The target is a DUF3297 family protein from an unclassified Lysobacter.

Target sequence, possibly one domain of the protein: MTDAMPDRLSNDPRSKFYDEALLDRGIGVRFNGEDRTNIEEYCVSEGWVRVQVGRALDRRGQPMTMKIKGVVEPYLRAPEAE

Starting antibody Fv, numbered sequentially along each chain: VH: EVQLVQSGAEVKKPGASVKVSCKASGYYFTNYHMYWVRQAPGQGLEWIGEIVTSNGAANFNEKFKSRATLTVDTSTSTAYLELSSLRSEDTAVYYCARSRGPYYWGQGTLVTVSS VL: DIQMTQSPSSLSASVGDRVTITCKASQNIDNALAWFQQKPGKAPKGLIYSASNLHSGVPSRFSGSGSGTDFTLTISSLQPEDFATYYCQQFESAPKTFGQGTKVEIK

Here is the predicted structure of the unmutated complex.
Amino acid sequence: MTDAMPDRLSNDPRSKFYDEALLDRGIGVRFNGEDRTNIEEYCVSEGWVRVQVGRALDRRGQPMTMKIKGVVEPYLRAPEAE
Amino acid sequence: EVQLVQSGAEVKKPGASVKVSCKASGYYFTNYHMYWVRQAPGQGLEWIGEIVTSNGAANFNEKFKSRATLTVDTSTSTAYLELSSLRSEDTAVYYCARSRGPYYWGQGTLVTVSS
Amino acid sequence: DIQMTQSPSSLSASVGDRVTITCKASQNIDNALAWFQQKPGKAPKGLIYSASNLHSGVPSRFSGSGSGTDFTLTISSLQPEDFATYYCQQFESAPKTFGQGTKVEIK
Repeated sequence: MTDAMPDRLSNDPRSKFYDEALLDRGIGVRFNGEDRTNIEEYCVSEGWVRVQVGRALDRRGQPMTMKIKGVVEPYLRAPEAE
Repeated sequence: EVQLVQSGAEVKKPGASVKVSCKASGYYFTNYHMYWVRQAPGQGLEWIGEIVTSNGAANFNEKFKSRATLTVDTSTSTAYLELSSLRSEDTAVYYCARSRGPYYWGQGTLVTVSS
Repeated sequence: DIQMTQSPSSLSASVGDRVTITCKASQNIDNALAWFQQKPGKAPKGLIYSASNLHSGVPSRFSGSGSGTDFTLTISSLQPEDFATYYCQQFESAPKTFGQGTKVEIK
């Protein structure tokens, strides 16, 4: 599972790290051993995630983010049970 | 697999409000945002607004800002558009669409505003 | 607001033709442009995101190009199922406006 995940992945369709097929399958991210929600981008090799800052939006109407350093473990989620 | 199922057609009088629901299934609801778009008969697409499903923050086309409300219920994976002070020119098919990823669209909800 | 202007408003073409539709933004939107296809009586379907990236499952005869203010959707060999109205949409800033649409008719 982790072998299939890219080093860096972004939810921003403008980013070169956007991967539509992976995002369509659904992904999860463990950060420092805990599942984190509200992650907009991660990088395993550099050891960071970008997380939403509350309800703040930028001028594009997208969540404002901040970078947090730590151990990043992305994974593909199992298909949602019916 | 991914489905967006909208509430049924509505007939309203001028001045009333309408609330359209959009139930999502087959994906992790808070991983994506939700667009609302409408299309009047024989016309093009008009963006109403977008809601960040994980935190409820929304932004709007200024044309609708004073009359539109976007909400979500994450426990039921459902997004809502409420449009108040309806006029005849609000007659349209209203769509929800998943954004910030591959687009999936609801089937549309016809709202007819007539006296 | 960023205005999106499509041309032509409509066109007729034959099966096998190369079809080009253009979309012009009133200000720089970098690559923040999507293309959608809508068939009569149906919800729109995403074709292209970020100006040039093909959505999964979309036939390779569709392609997109451009950046900044001038964008193009190309259908390299028109098929009967490509009869539809095509819309561009900018997602650089809210409101995330659509073009007025281009109706493609098969002769």

Nothing here is measured experimentally: all structures and effects on binding are computed predictions.

The first design combines heavy Y32→F, heavy S54→Y and light A32→E, and gives a predicted loss. Heavy F32 lacks the hydroxyl that bonded to the backbone of target L23, and heavy Y54 trades a hydrogen bond to target Q52 for packing against N38. Light E32 forms salt bridges with target R14 and R60, but the pose shifts and heavy V52 leaves target P63. The parent sequence is kept.

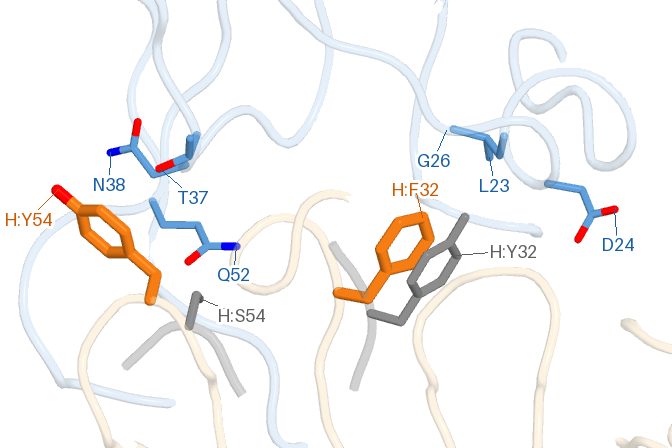
Heavy S54→Y and Y32→F near target L23, N38 and Q52, with old side chains gray, new ones orange and target residues blue. Throughout, dashed lines are the polar contacts of just the one model drawn; a bond that most other predictions lack is treated as absent in the text.

Heavy S54→N, in CDR-H2, yields a predicted gain. Asparagine keeps the hydrogen bond to target Q52 and adds one to the backbone of T37. Its longer amide side chain probably bridges partners that serine cannot span. This design becomes the parent sequence.

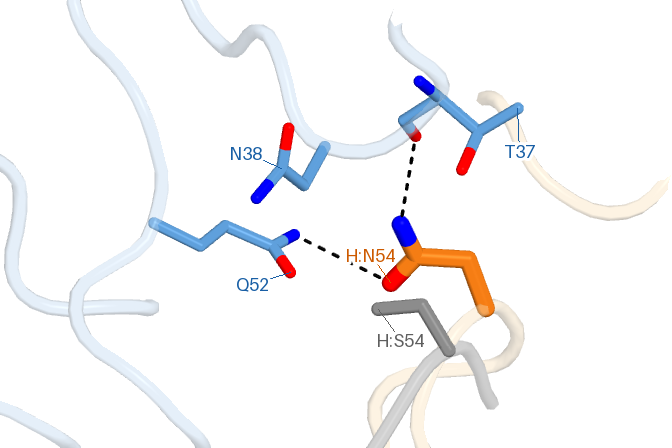
Heavy S54→N with target T37, N38 and Q52.

Together, heavy Y32→F, light A32→G and light K96→Y bring a predicted gain. In CDR-L3, light Y96 preserves lysine's hydrogen bond to the backbone of target R60, packs against that residue and bonds to Q62. A neutral ring may suit this arginine-rich loop better than another positive charge. Light G32, like alanine, only grazes target R14, while heavy F32 gives up tyrosine's hydrogen bonds to target E20 and D24. No substitution can be credited alone, and all three are carried forward.

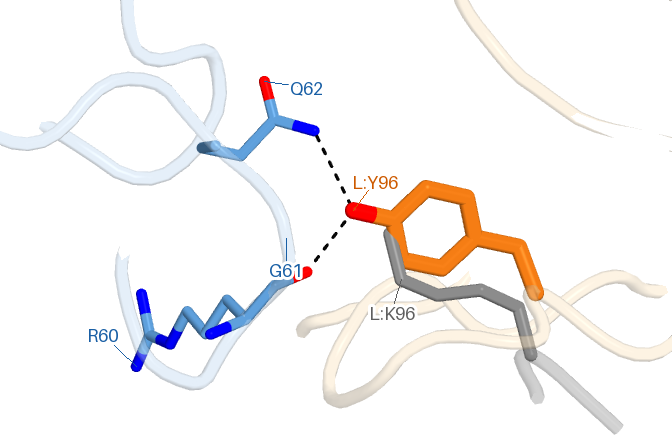
Light K96→Y with target R60, G61 and Q62.

A design with heavy Y28→F, heavy F32→I and light D30→V suffers a large predicted loss. Heavy F28 still packs on target R77 but no longer bonds to the backbone of A78. Heavy I32 loses its light contact with target L23 and D24, and light V30 cannot replace aspartate's salt bridge to target R14. Polar contacts thus disappear from both chains, and the design is dropped.

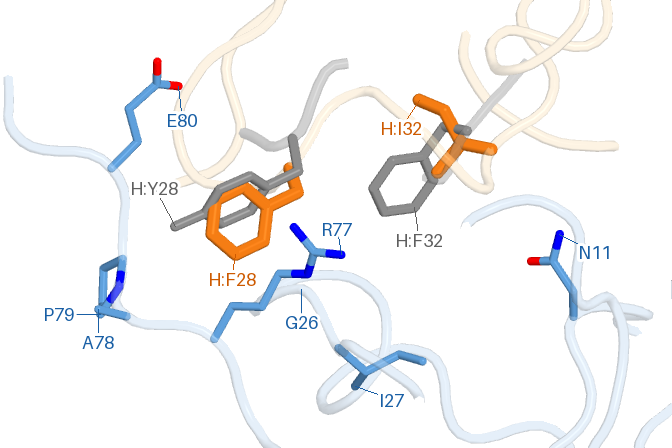
Heavy Y28→F and F32→I with target G26, R77 and A78.

Heavy G26→T, heavy P102→I and light N31→R result in a predicted loss. None of the new residues holds a steady contact with the target. Heavy G26 was peripheral, but heavy P102, in CDR-H3, packed against target E20 and D24, and light N31 bonded to target R14, which an arginine would tend to repel. The parent sequence stands.

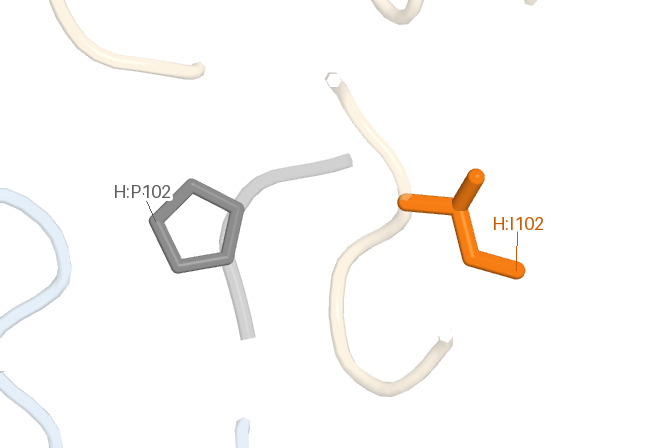
Heavy P102→I, with the old binder overlaid on the new pose and no target residue near enough to draw.

With heavy N31→L, light D30→R and light Y49→K, the outcome is a predicted loss. Heavy L31 packs on target I27 instead of bonding to its backbone. Light K49, in the framework, gains a salt bridge to target E20, but light R30 replaces the salt bridge to target R14 with a like charge near R14 and R60. That repulsion may contribute, as may the broken salt bridge between heavy R100 and target E40. None of the substitutions is kept.

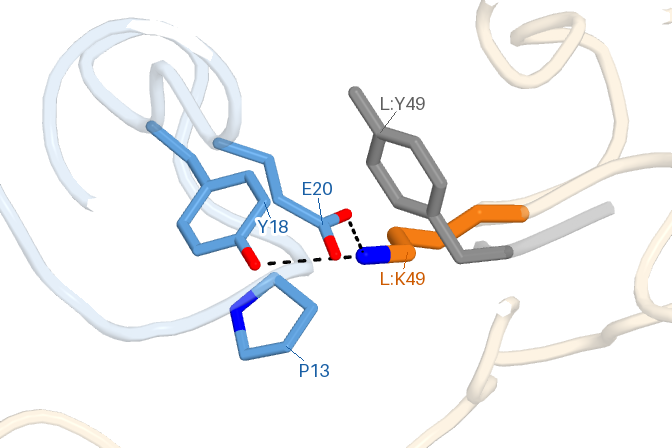
Light Y49→K with target P13, Y18 and E20.

A large predicted loss follows heavy N55→D, heavy A57→R and light N31→T. Heavy N55 bonded to target Q52 and to the backbone at G54 and R55, whereas aspartate, whose side chain cannot donate a hydrogen bond, merely brushes Q52. Light T31 gives up the bond to target R14. Heavy R57 makes new backbone bonds to target G54 and A56, apparently without compensating, so the parent sequence remains.

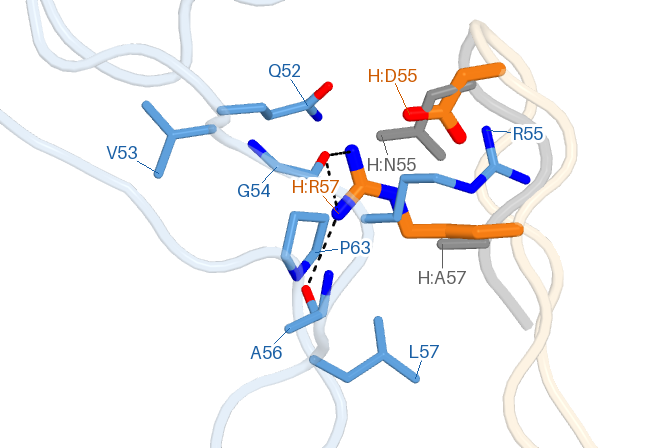
Heavy N55→D and A57→R with target Q52, G54, R55 and A56.

Light S93→T leaves predicted binding essentially unchanged. Both residues sit at the margin of target R59 and R60, where the extra methyl group finds no new contact. Serine is retained.

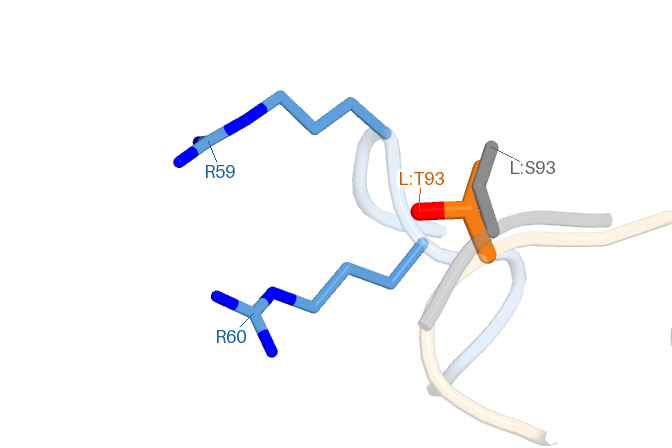
Light S93→T with target R59 and R60.

Pairing heavy A57→G with heavy P102→Q produces a predicted loss. Heavy Q102 hydrogen-bonds to target E20 through both backbone and side chain. Glycine, however, removes the methyl group that packed on target R55 and L57, and neighboring heavy G56 loses its backbone bond to R55. A looser CDR-H2 is a plausible cause, and the pair is discarded.

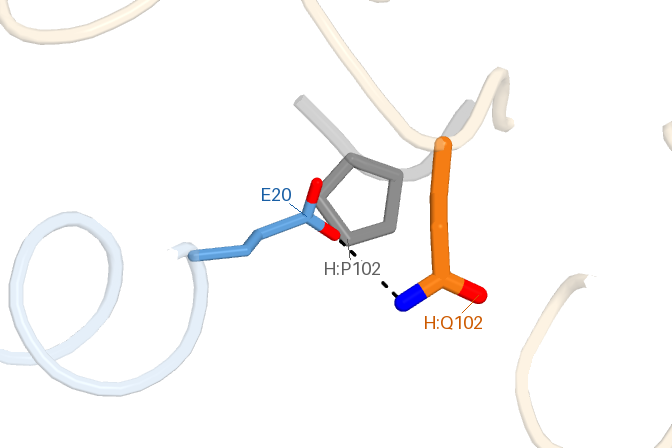
Heavy P102→Q with target E20, the old binder overlaid on the new pose.

Heavy V52→L and heavy N55→T also lie in CDR-H2 and give a predicted loss. Leucine extends the packing from target P63 to L57. Threonine keeps the backbone bond to target R55 but loses the bonds to Q52 and G54, suggesting that asparagine's amide is worth more than the added packing. The parent sequence is unchanged.

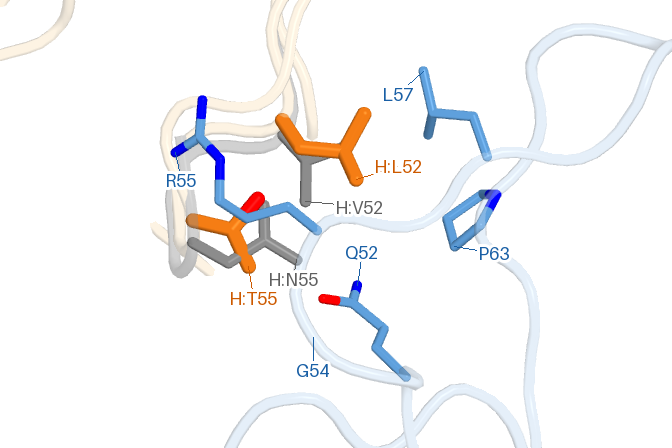
Heavy V52→L and N55→T with target Q52, G54, R55, L57 and P63.

On its own, heavy F32→V in CDR-H1 causes a large predicted loss. Phenylalanine only skims target L23 and D24, so losing that contact hardly explains the size of the effect. Elsewhere, heavy Y28, E50 and R100 lose their bonds to target A78, Q62 and E40, respectively. The ring may therefore support the surrounding loops in a way that valine, and perhaps the earlier isoleucine, cannot. Phenylalanine stays.

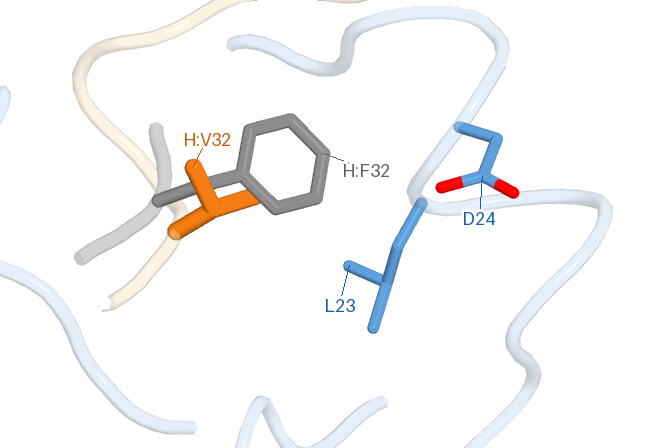
Heavy F32→V with target L23 and D24.

The combination of heavy N55→Y, A57→Y and Y104→K incurs a large predicted loss. The new tyrosines pack against target Q52, R55 and L57, but the hydrogen bonds of heavy N55 vanish, as does that between heavy N54 and target Q52. Bulky rings may crowd this turn. Heavy K104 also loses tyrosine's bond to target D24 and forms no salt bridge in its place. The design is set aside.

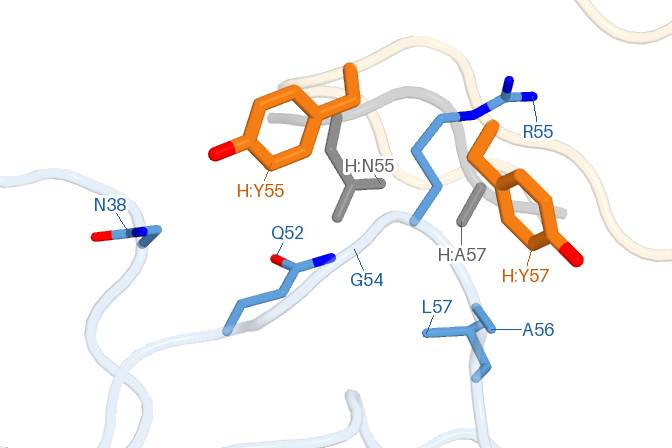
Heavy N55→Y and A57→Y with target Q52, G54, R55 and L57.

For heavy Y28→L, heavy R98→T and light D30→N, the predicted loss is large. The complex cannot be modelled reliably, so only the old contacts offer clues. Heavy Y28 engaged target R77 and A78, while heavy R98 and light D30 formed salt bridges to target D24 and R14, respectively. Neutralizing both charges may remove important anchors. The parent sequence is retained.

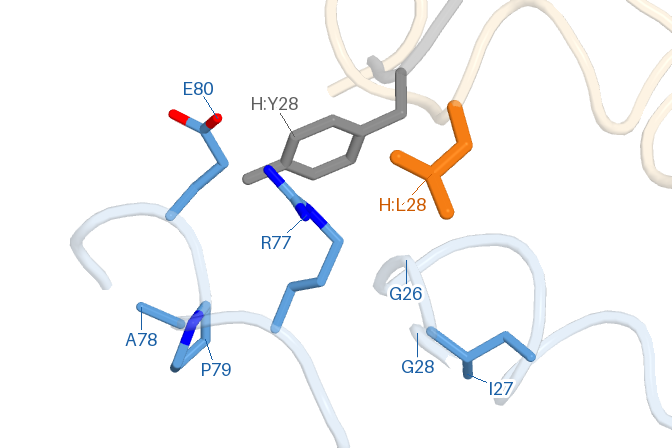
Heavy Y28→L with target G26, R77 and A78.

Heavy N31→S with heavy P102→E delivers a predicted gain. Heavy S31 exchanges a bond to the backbone of target I27 for one to L23, against which both it and heavy F32 now pack. Heavy E102 packs on target E20 and bonds to it through a backbone NH that proline lacks, although this brings like charges together. Glutamine made that bond too, in a design with a predicted loss, so the bond alone does not establish the cause. Both substitutions enter the parent sequence.

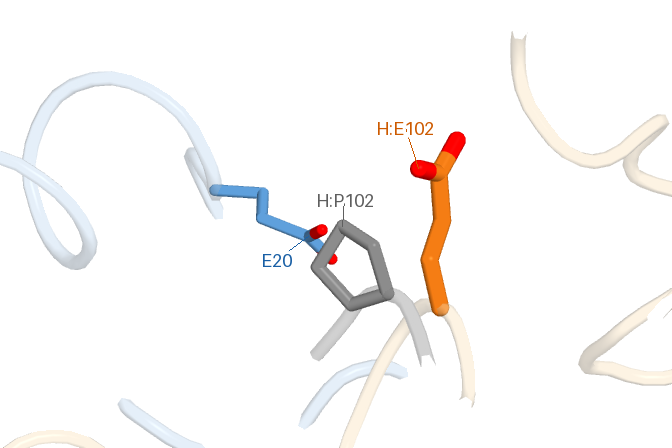
Heavy P102→E with target E20, the old binder overlaid on the new pose.

Introducing heavy R98→L, heavy G101→D and light A94→T leads to a large predicted loss, with no trustworthy binding pose. In the parent sequence, heavy R98 forms salt bridges with target E20 and D24, heavy G101 lies beside target E20, and light A94 pairs backbone to backbone with target R60. Removing a positive charge and adding a negative one probably suits this acidic patch poorly. The substitutions are not adopted.

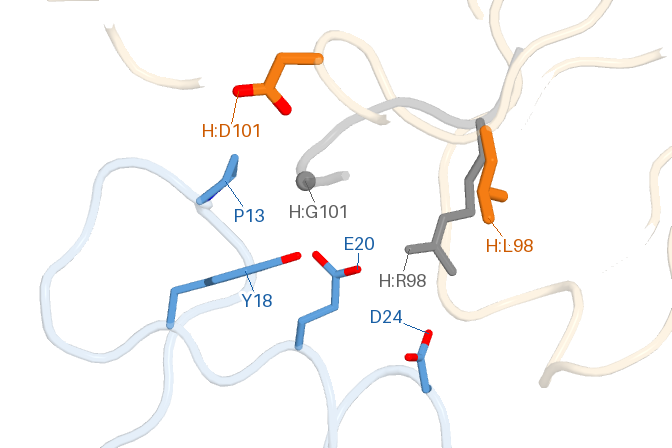
Heavy R98→L and G101→D with target P13, Y18, E20 and D24, the variant overlaid on the earlier design's pose.

The best design carries heavy N31→S, Y32→F, S54→N and P102→E with light A32→G and K96→Y. It shows a large predicted gain over the start and has a confidently modelled interface.

Its sequence is: VH: EVQLVQSGAEVKKPGASVKVSCKASGYYFTSFHMYWVRQAPGQGLEWIGEIVTNNGAANFNEKFKSRATLTVDTSTSTAYLELSSLRSEDTAVYYCARSRGEYYWGQGTLVTVSS VL: DIQMTQSPSSLSASVGDRVTITCKASQNIDNGLAWFQQKPGKAPKGLIYSASNLHSGVPSRFSGSGSGTDFTLTISSLQPEDFATYYCQQFESAPYTFGQGTKVEIK

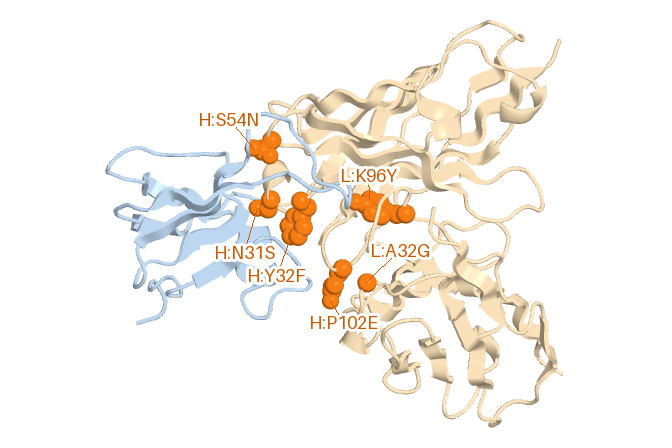
The whole final complex, with the target pale blue, the binder pale orange and side chains that differ from the start as orange spheres.

The predictions favor a binder that matches the target's separate charged patches. Heavy R98 meets target E20 and D24, and heavy R100 meets target E40, while light E92 pairs with target R14 and R60. Both designs that replace heavy R98 lack a reliable pose, though each carries other substitutions. Near target R14, the favored designs keep light D30 and N31, and arginine at either position accompanies a predicted loss.

Around target T37, Q52, G54 and R55, the preference is for compact amides at heavy N54 and N55, with small heavy A57 packing alongside. An aromatic ring at heavy 32 suits the surface at target L23 and D24, heavy Y28 covers target R77, and light Y96 bonds to target R60 and Q62. Heavy S31 and E102 are favored as a pair. The changes to avoid, on these predictions, are a small branched residue at heavy 32, bulky rings in the CDR-H2 turn, and trading established hydrogen bonds or salt bridges for hydrophobic bulk.